The target was a dirigent protein from Adiantum capillus-veneris.

Target sequence: MPTSLEYYVHVGFALPSLGTLIAPIDSSGSTGTFGQTQLFAFNVTEGADPTSYSLGSMRGYTVQASSTADFHGVEVEVLTYDDGSLNGTISLQGLINAGTNEIAIVGGTGDFRSARGYAIITFLNSTATVALYHHQLFFL

Starting nanobody, numbered sequentially along the chain: EVQLQASGGGLVQAGGSLRLSCAASRSLSDFIRSGWYRQAPGKQRELVASISSDGDTYYPDSVKGRFAISRDNAENTVYLQMNSLKPEDTAVYYCNTIGENARMFWGQGTQVTVSS

Here is the predicted structure of the unmutated complex.
Amino acid sequence: MPTSLEYYVHVGFALPSLGTLIAPIDSSGSTGTFGQTQLFAFNVTEGADPTSYSLGSMRGYTVQASSTADFHGVEVEVLTYDDGSLNGTISLQGLINAGTNEIAIVGGTGDFRSARGYAIITFLNSTATVALYHHQLFFL
Amino acid sequence: EVQLQASGGGLVQAGGSLRLSCAASRSLSDFIRSGWYRQAPGKQRELVASISSDGDTYYPDSVKGRFAISRDNAENTVYLQMNSLKPEDTAVYYCNTIGENARMFWGQGTQVTVSS
């Protein structure tokens, strides 16, 4: 297993890439996003260009569980990863908010069995329809 | 927490104008994009305008030249100016924002009805 990996995640804003499964708990429209649950399935590539080698997909969900002072989501995601040499899944979870985020590597399958470590998630840019993120994984 | 309050919908005659407002509970600089979508009965929700944190705007051809999105960072409000309205613009309009974590936050819809 390598000491690190990096890749690019292409977040489409429309179905089936990203969608709201559960509306916020306070459906009166008065406040907040607390309880909102979004599902996702993102394409993952070796380079920032969307035509770069496809490494796989990232599937998961985010549940908004923020206080009035910020907007944190609890994120669970599973990356299906195949670079032609390493093949398997990587399981990650943690808190997501604005800015650069760190989430935990909590396991994996295939070539990533017993994986532990952390990931640094960085926003790069967006168009009207897609946001681009860089992920750096560090295995311990 | 992110709260979005949309307003400004109503009934208007064809050729008229409306201005929609979307007040956010946080600084607009906390979001990578803000936008307006619409959904007519029996149709899928569609993007009609978006604006990036840097002020870059996008419009589909169906509204380009008639709709203008803007923002007021001091009031944390995103606006949609709709001019030269047509009956096919009749829909429920939704504002949204997208956080730096790419999570989408939605306001409640406001009805726009354009009579001929």
């Amino acid at each position: 297993m390598p000491t690190s990996l990096e890749y690019y995640v292409h977040v489409g804003f429309a179905l089936p890439s990203l969608g709201t499964l559960i509306a916020p708990i306070d459906s009166s429209g008065s406040t907040g996003t607390f309880g909102q649950t979004q599902l996702f399935a993102f394409n993952v590539t070796e380079g920032a260009d969307p035509t770069s080698y496809s490494l796989g997909s990232m599937r998961g969900y985010t549940v908004q569980a923020s206080s009035t002072a910020d907007f944190h989501g609890v994120e669970v995601e599973v990356l299906t990863y195949d670079d032609g040499s390493l093949n398997g899944t990587i399981s990650l979870q943690g808190l997501i908010n604005a800015g650069t985020n760190e989430i935990a590597i909590v396991g994996g399958t295939g070539d990533f069995r017993s994986a532990r470590g952390y990931a640094i998630i960085t926003f790069l840019n967006s168009t009207a329809t897609v946001a681009l993120y860089h992920h750096q994984l560090f295995f311990l | 927490e992110v709260q979005l309050q949309a307003s400004g919908g109503g009934l208007v005659q064809a050729g008229g104008s409306l201005r929609l407002s979307c007040a956010a509970s946080r600084s607009l600089s906390d979001f990578i994009r803000s936008g307006w979508y619409r959904q007519a009965p029996g149709k899928q929700r569609e993007l009609v305008a978006s604006i990036s944190s840097d002020g870059d705007t996008y419009y589909p051809d169906s509204v380009k030249g008639r709709f203008a999105i803007s923002r007021d960072n001091a009031e944390n409000t995103v606006y949609l100016q709709m001019n030269s309205l047509k009956p096919e613009d009749t829909a429920v309009y939704y504002c949204n924002t997208i956080g730096e974590n790419a999570r989408m936050f939605w306001g409640q819809g406001t009805q726009v009805t354009v009579s001929s």

All structures and binding effects described here are computational predictions, not measurements.

The first trial, F105V in CDR3, was predicted to be beneficial. The phenylalanine had rested against target T33, Q64 and F71, whereas valine made no steady contact. Elsewhere, binder R103 gained contact with target Q64 and binder E100 with target F123, although binder V2 and R26 lost target F71. Removing the ring may have given the rest of the loop room to settle. This variant became the working design.

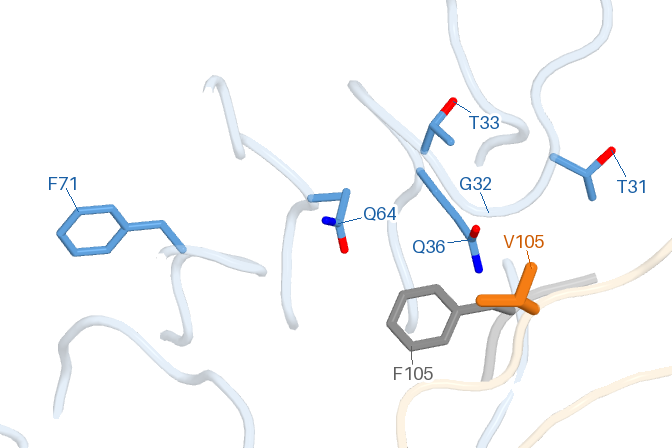
F105V beside target T33, Q64 and F71, with the old side chain in gray, the new one in orange and target residues in blue. The close-ups each come from a single predicted structure, whose polar contacts are dashed; the text counts only contacts that most of the models share.

N101Y, also in CDR3, had a negative predicted effect. The asparagine had touched target I96 and N97. Tyrosine instead reached a largely hydrophobic group including target V11, F40, F42 and Y133, and hydrogen-bonded to target H135. Meanwhile, binder E100 lost its contact with target F123 and its backbone hydrogen bond to Y133. Accommodating the ring may have cost more than its new contacts returned, and asparagine was retained.

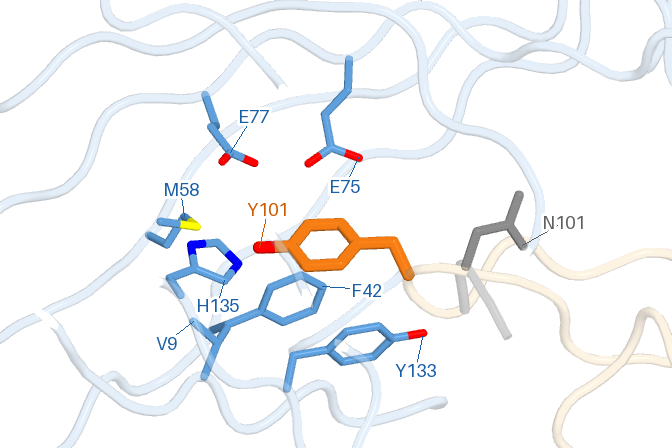
N101Y with target F42, E75, Y133 and H135.

At the adjacent CDR3 position, E100W was predicted to be deleterious and was set aside. Tryptophan preserved the contact with target F123 and the backbone bond to Y133, and added packing against target A98. It gave up glutamate's hydrogen bond to the backbone of target G99, while binder N101 and R103 lost contact with target N97 and Q64, respectively. A bulky ring here may have disturbed the neighboring loop residues.

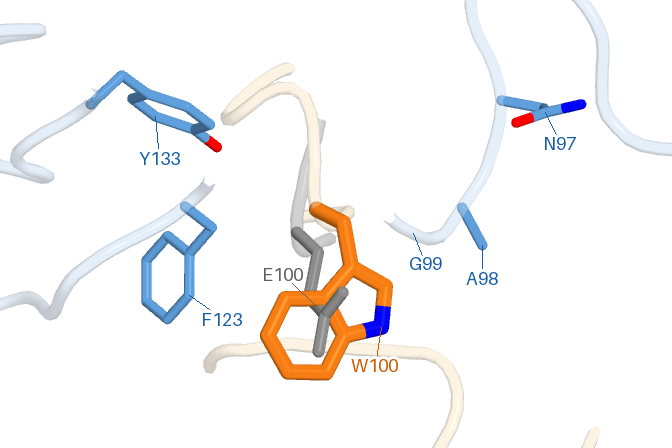
E100W with target A98, G99, F123 and Y133.

In CDR1, R33V had a large positive predicted effect. Arginine had lain against target T127 and A128; valine kept A128 and picked up target F13. Binder I32 also gained target S126, and binder S50 packed against target A128 and hydrogen-bonded to its backbone, while binder Y58 lost that residue. Exchanging a long, charged side chain for a compact hydrophobic one probably suited the F13 ring and let the target loop around A128 fit more closely. The mutation joined F105V in the working design.

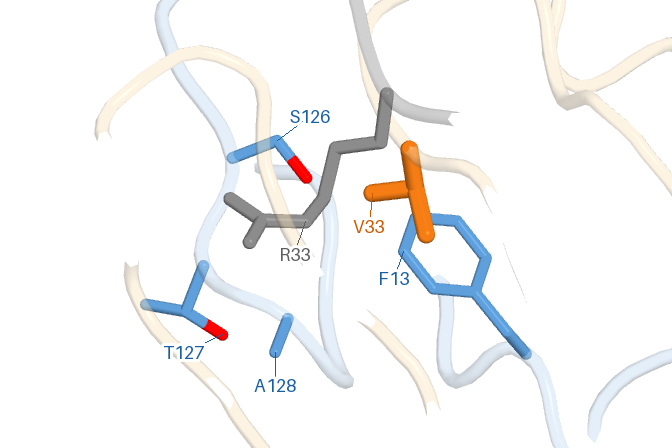
R33V with target F13, S126, T127 and A128.

The next trial, E100K in CDR3, was predicted to be deleterious. Like glutamate, lysine lay against target F123 and made a backbone hydrogen bond to Y133, and binder N101 even gained contact with target A98. These contacts did not explain the decline, though the reversed charge may have been unfavorable. Glutamate stayed.

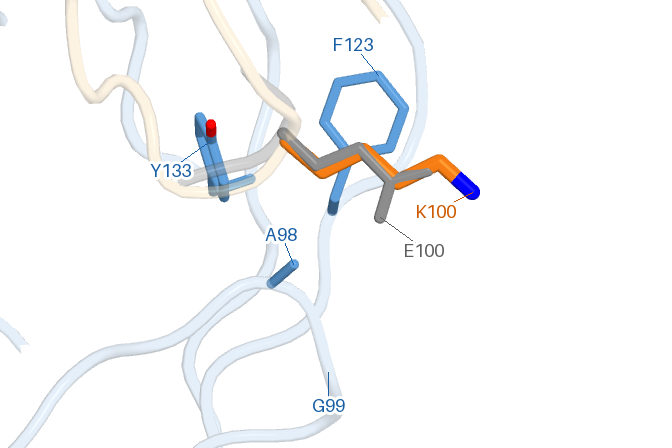
E100K with target A98, G99, F123 and Y133.

For I98L in CDR3, the predicted effect was strongly negative. Both isomers packed against target F13, so the contacts alone did not account for the difference. Isoleucine branches nearer the backbone than leucine, and that shape may have mattered for the fit against the ring or for the conformation of CDR3. The working design kept isoleucine.

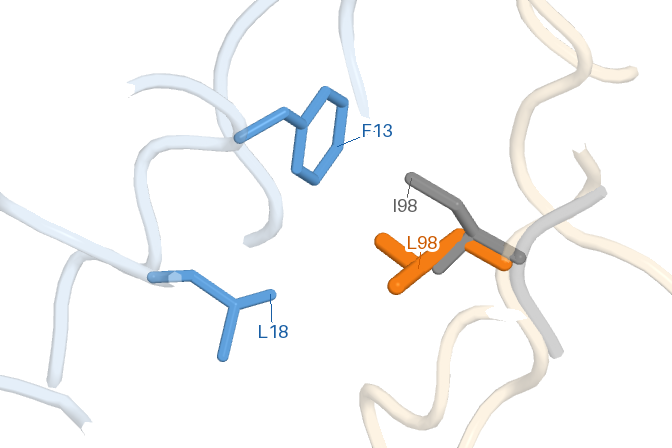
I98L with target F13 and L18.

Y58F in CDR2 was predicted to be neutral and was not carried forward. Either ring rested against target T129, although binder D56 lost its packing against target A128 in the variant. The tyrosine hydroxyl therefore appeared to contribute little.

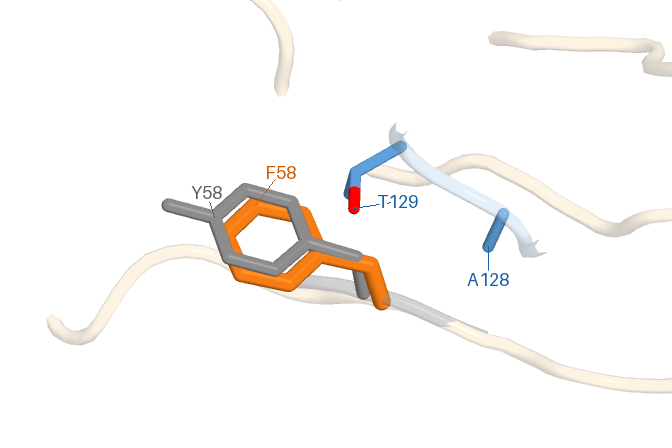
Y58F with target A128 and T129.

Back in CDR3, V105Y had a negative predicted effect. Valine had only grazed target T33, while tyrosine packed against both T33 and F71. However, binder A102 lost its backbone hydrogen bond to target Q38. Together with the first trial, this suggested that an aromatic ring here made its own contacts at the expense of the surrounding loop. Valine remained in place.

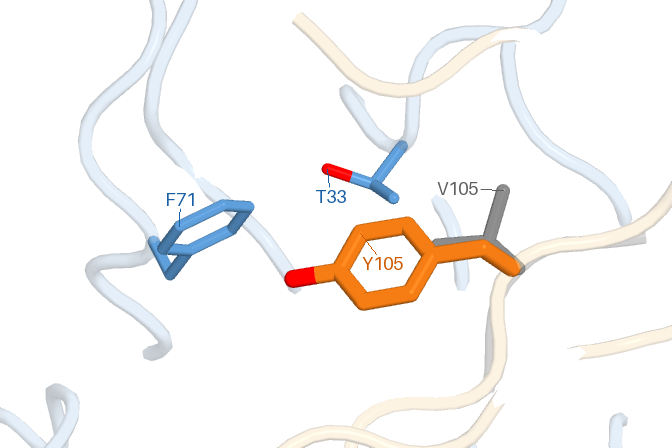
V105Y with target T33 and F71.

The CDR1 mutation I32P was predicted to be deleterious and was dropped. Isoleucine had spanned target F123 and S126, but proline reached only F123. Its shorter reach, its constraint on the backbone, or both could have been responsible.

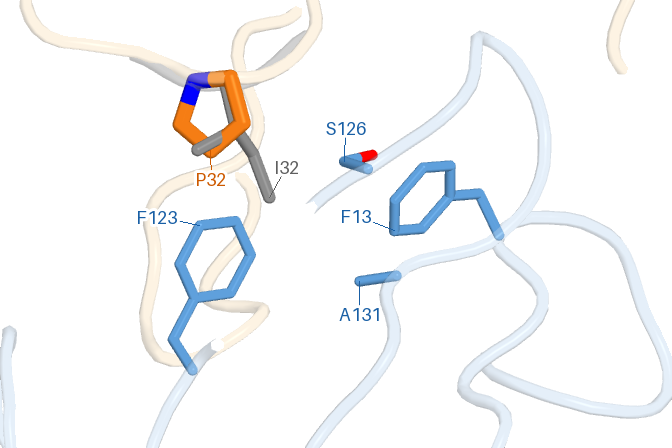
I32P with target F13, F123, S126 and A131.

D56E in CDR2 made essentially no predicted difference. Aspartate had touched target A128 and hydrogen-bonded to its backbone. The longer glutamate did the same and also reached target T127, to no evident advantage, so the working design was unchanged.

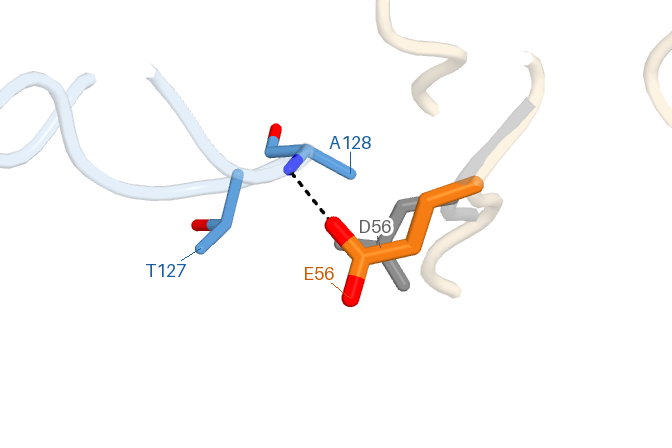
D56E with target T127 and A128.

Reversing the charge at that position with D56R was also predicted to be neutral. Arginine exchanged the contacts with target A128 for packing against T127 and a hydrogen bond to the backbone of S126. Because a backbone offers both donors and acceptors, this target loop could plausibly accommodate either charge. Aspartate was kept.

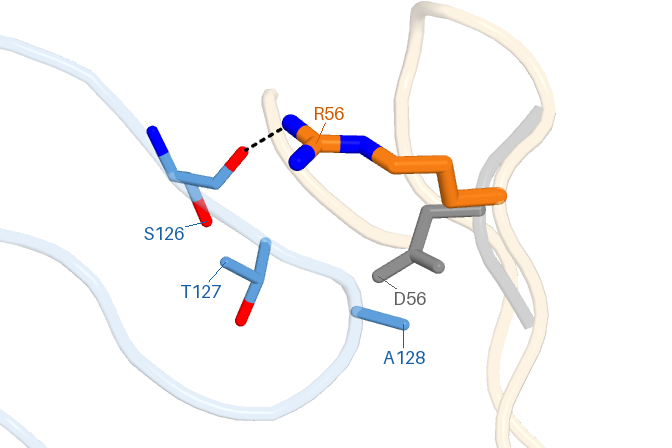
D56R with target S126, T127 and A128.

The predicted effect of R103W in CDR3 was positive. Arginine had hydrogen-bonded to target T33 and leaned against Q64 and F71. Tryptophan preserved these interactions and extended across target strand residues Q36, Q38 and T62. Binder E1 also gained hydrogen bonds to target Q64 and the A69 backbone, while binder N101 lost target N97. The broad indole probably covered this surface more fully while still supplying a hydrogen-bond donor. R103W entered the working design.

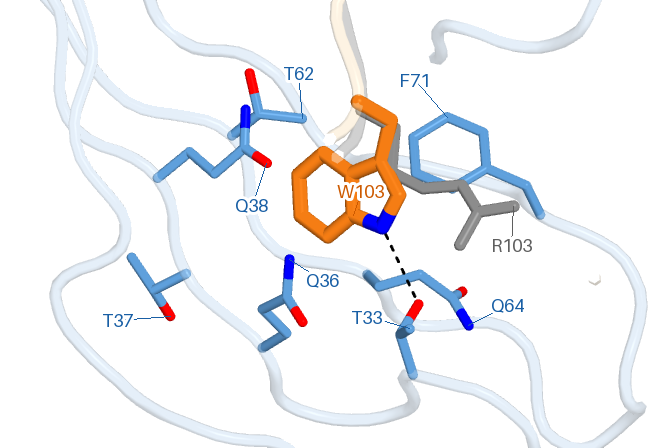
R103W with target T33, Q36, Q38, T62, Q64 and F71.

E100Q in CDR3 was predicted to be neutral and was not adopted. Glutamine maintained the packing against target F123 and the backbone bond to Y133. The negative charge thus seemed dispensable when shape and polarity were preserved, whereas lysine and tryptophan had both fared worse in earlier working designs.

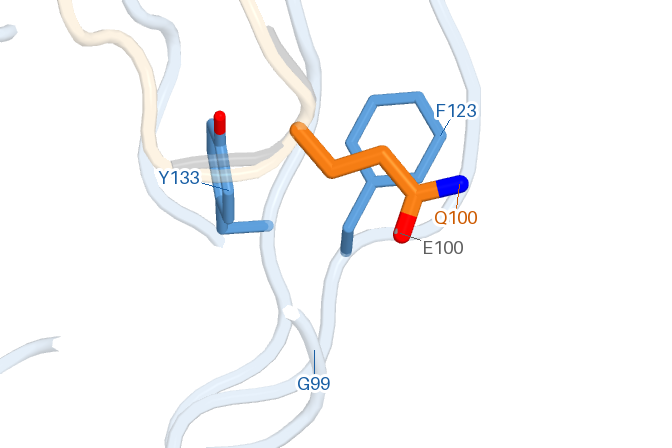
E100Q with target G99, F123 and Y133.

In CDR2, S52D had no appreciable predicted effect. Serine had only brushed target S126, T127 and A128; aspartate packed against the latter two and hydrogen-bonded to the A128 backbone. Binder D56 lost its own bond to that backbone, binder I32 lost target F13, and binder E1 lost its bond to target Q64. Gains and losses may have canceled, and serine stayed.

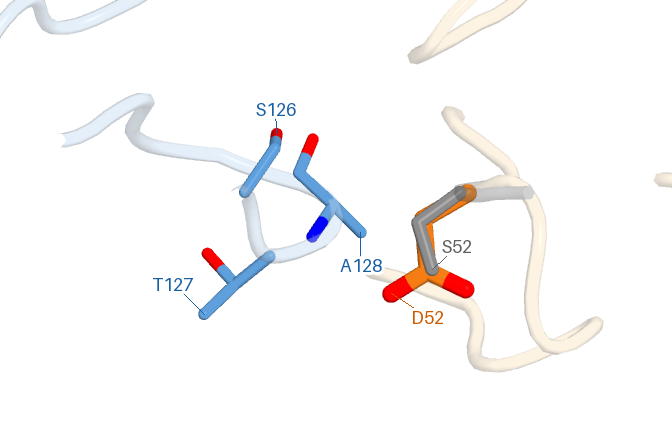
S52D with target S126, T127 and A128.

N101D in CDR3 was likewise predicted to be neutral. By this stage the asparagine lay against target F71, as did the aspartate that replaced it. Binder E1 lost its interactions with target Q64, A69 and F71, suggesting that these N-terminal contacts counted for little. The mutation was not kept.

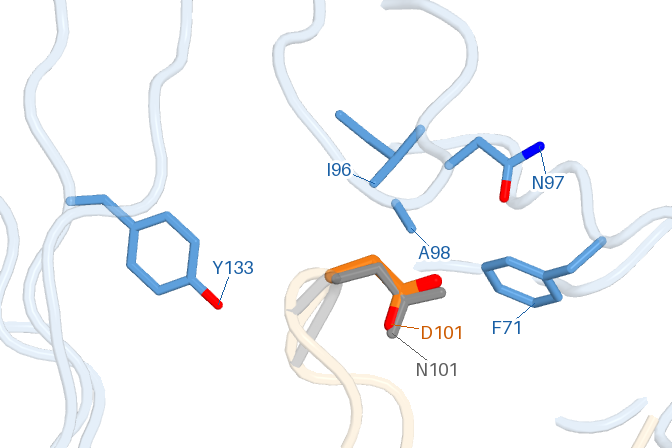
N101D with target F71, I96, N97 and Y133.

The best design overall carried R33V/R103W/F105V. Their combined predicted effect relative to the starting nanobody was strongly positive, and the interface was modeled with confidence.

Final sequence: EVQLQASGGGLVQAGGSLRLSCAASRSLSDFIVSGWYRQAPGKQRELVASISSDGDTYYPDSVKGRFAISRDNAENTVYLQMNSLKPEDTAVYYCNTIGENAWMVWGQGTQVTVSS

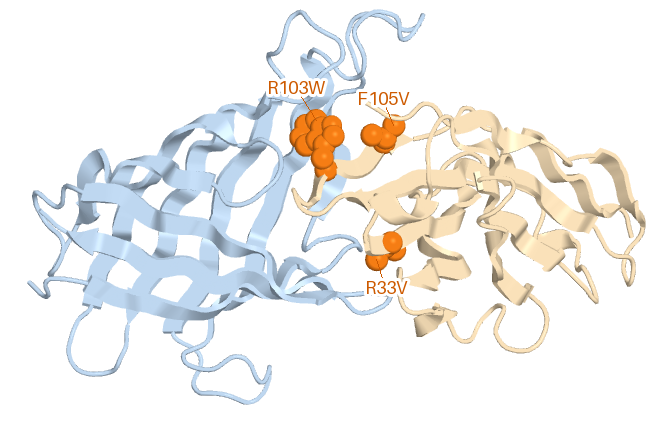
The final complex, with the target in pale blue, the binder in pale orange and the side chains of R33V/R103W/F105V as orange spheres.

Against this target, the predictions favored branched hydrophobic side chains around target F13, supplied by binder I32, V33 and I98, and a tryptophan at binder position 103 spanning target T33, Q36, Q38, T62, Q64 and F71. Binder M104, which was never varied, also packed against target F13 and L18. Backbone hydrogen bonds tied binder residues 100, 102 and 104 to the target at Y133, Q38 and Q36. Around these anchors, the predictions favored glutamate or glutamine at binder position 100, asparagine or aspartate at 101, and a compact valine at 105. CDR2 tolerated every mutation tried beside target residues 126 to 129 but gained from none.

The binder residues to avoid, on these predictions, were proline at 32, arginine at 33, leucine at 98, lysine or tryptophan at 100, tyrosine at 101, and phenylalanine or tyrosine at 105. Among the CDR3 positions where aromatic bulk was tried, it was favored only at 103.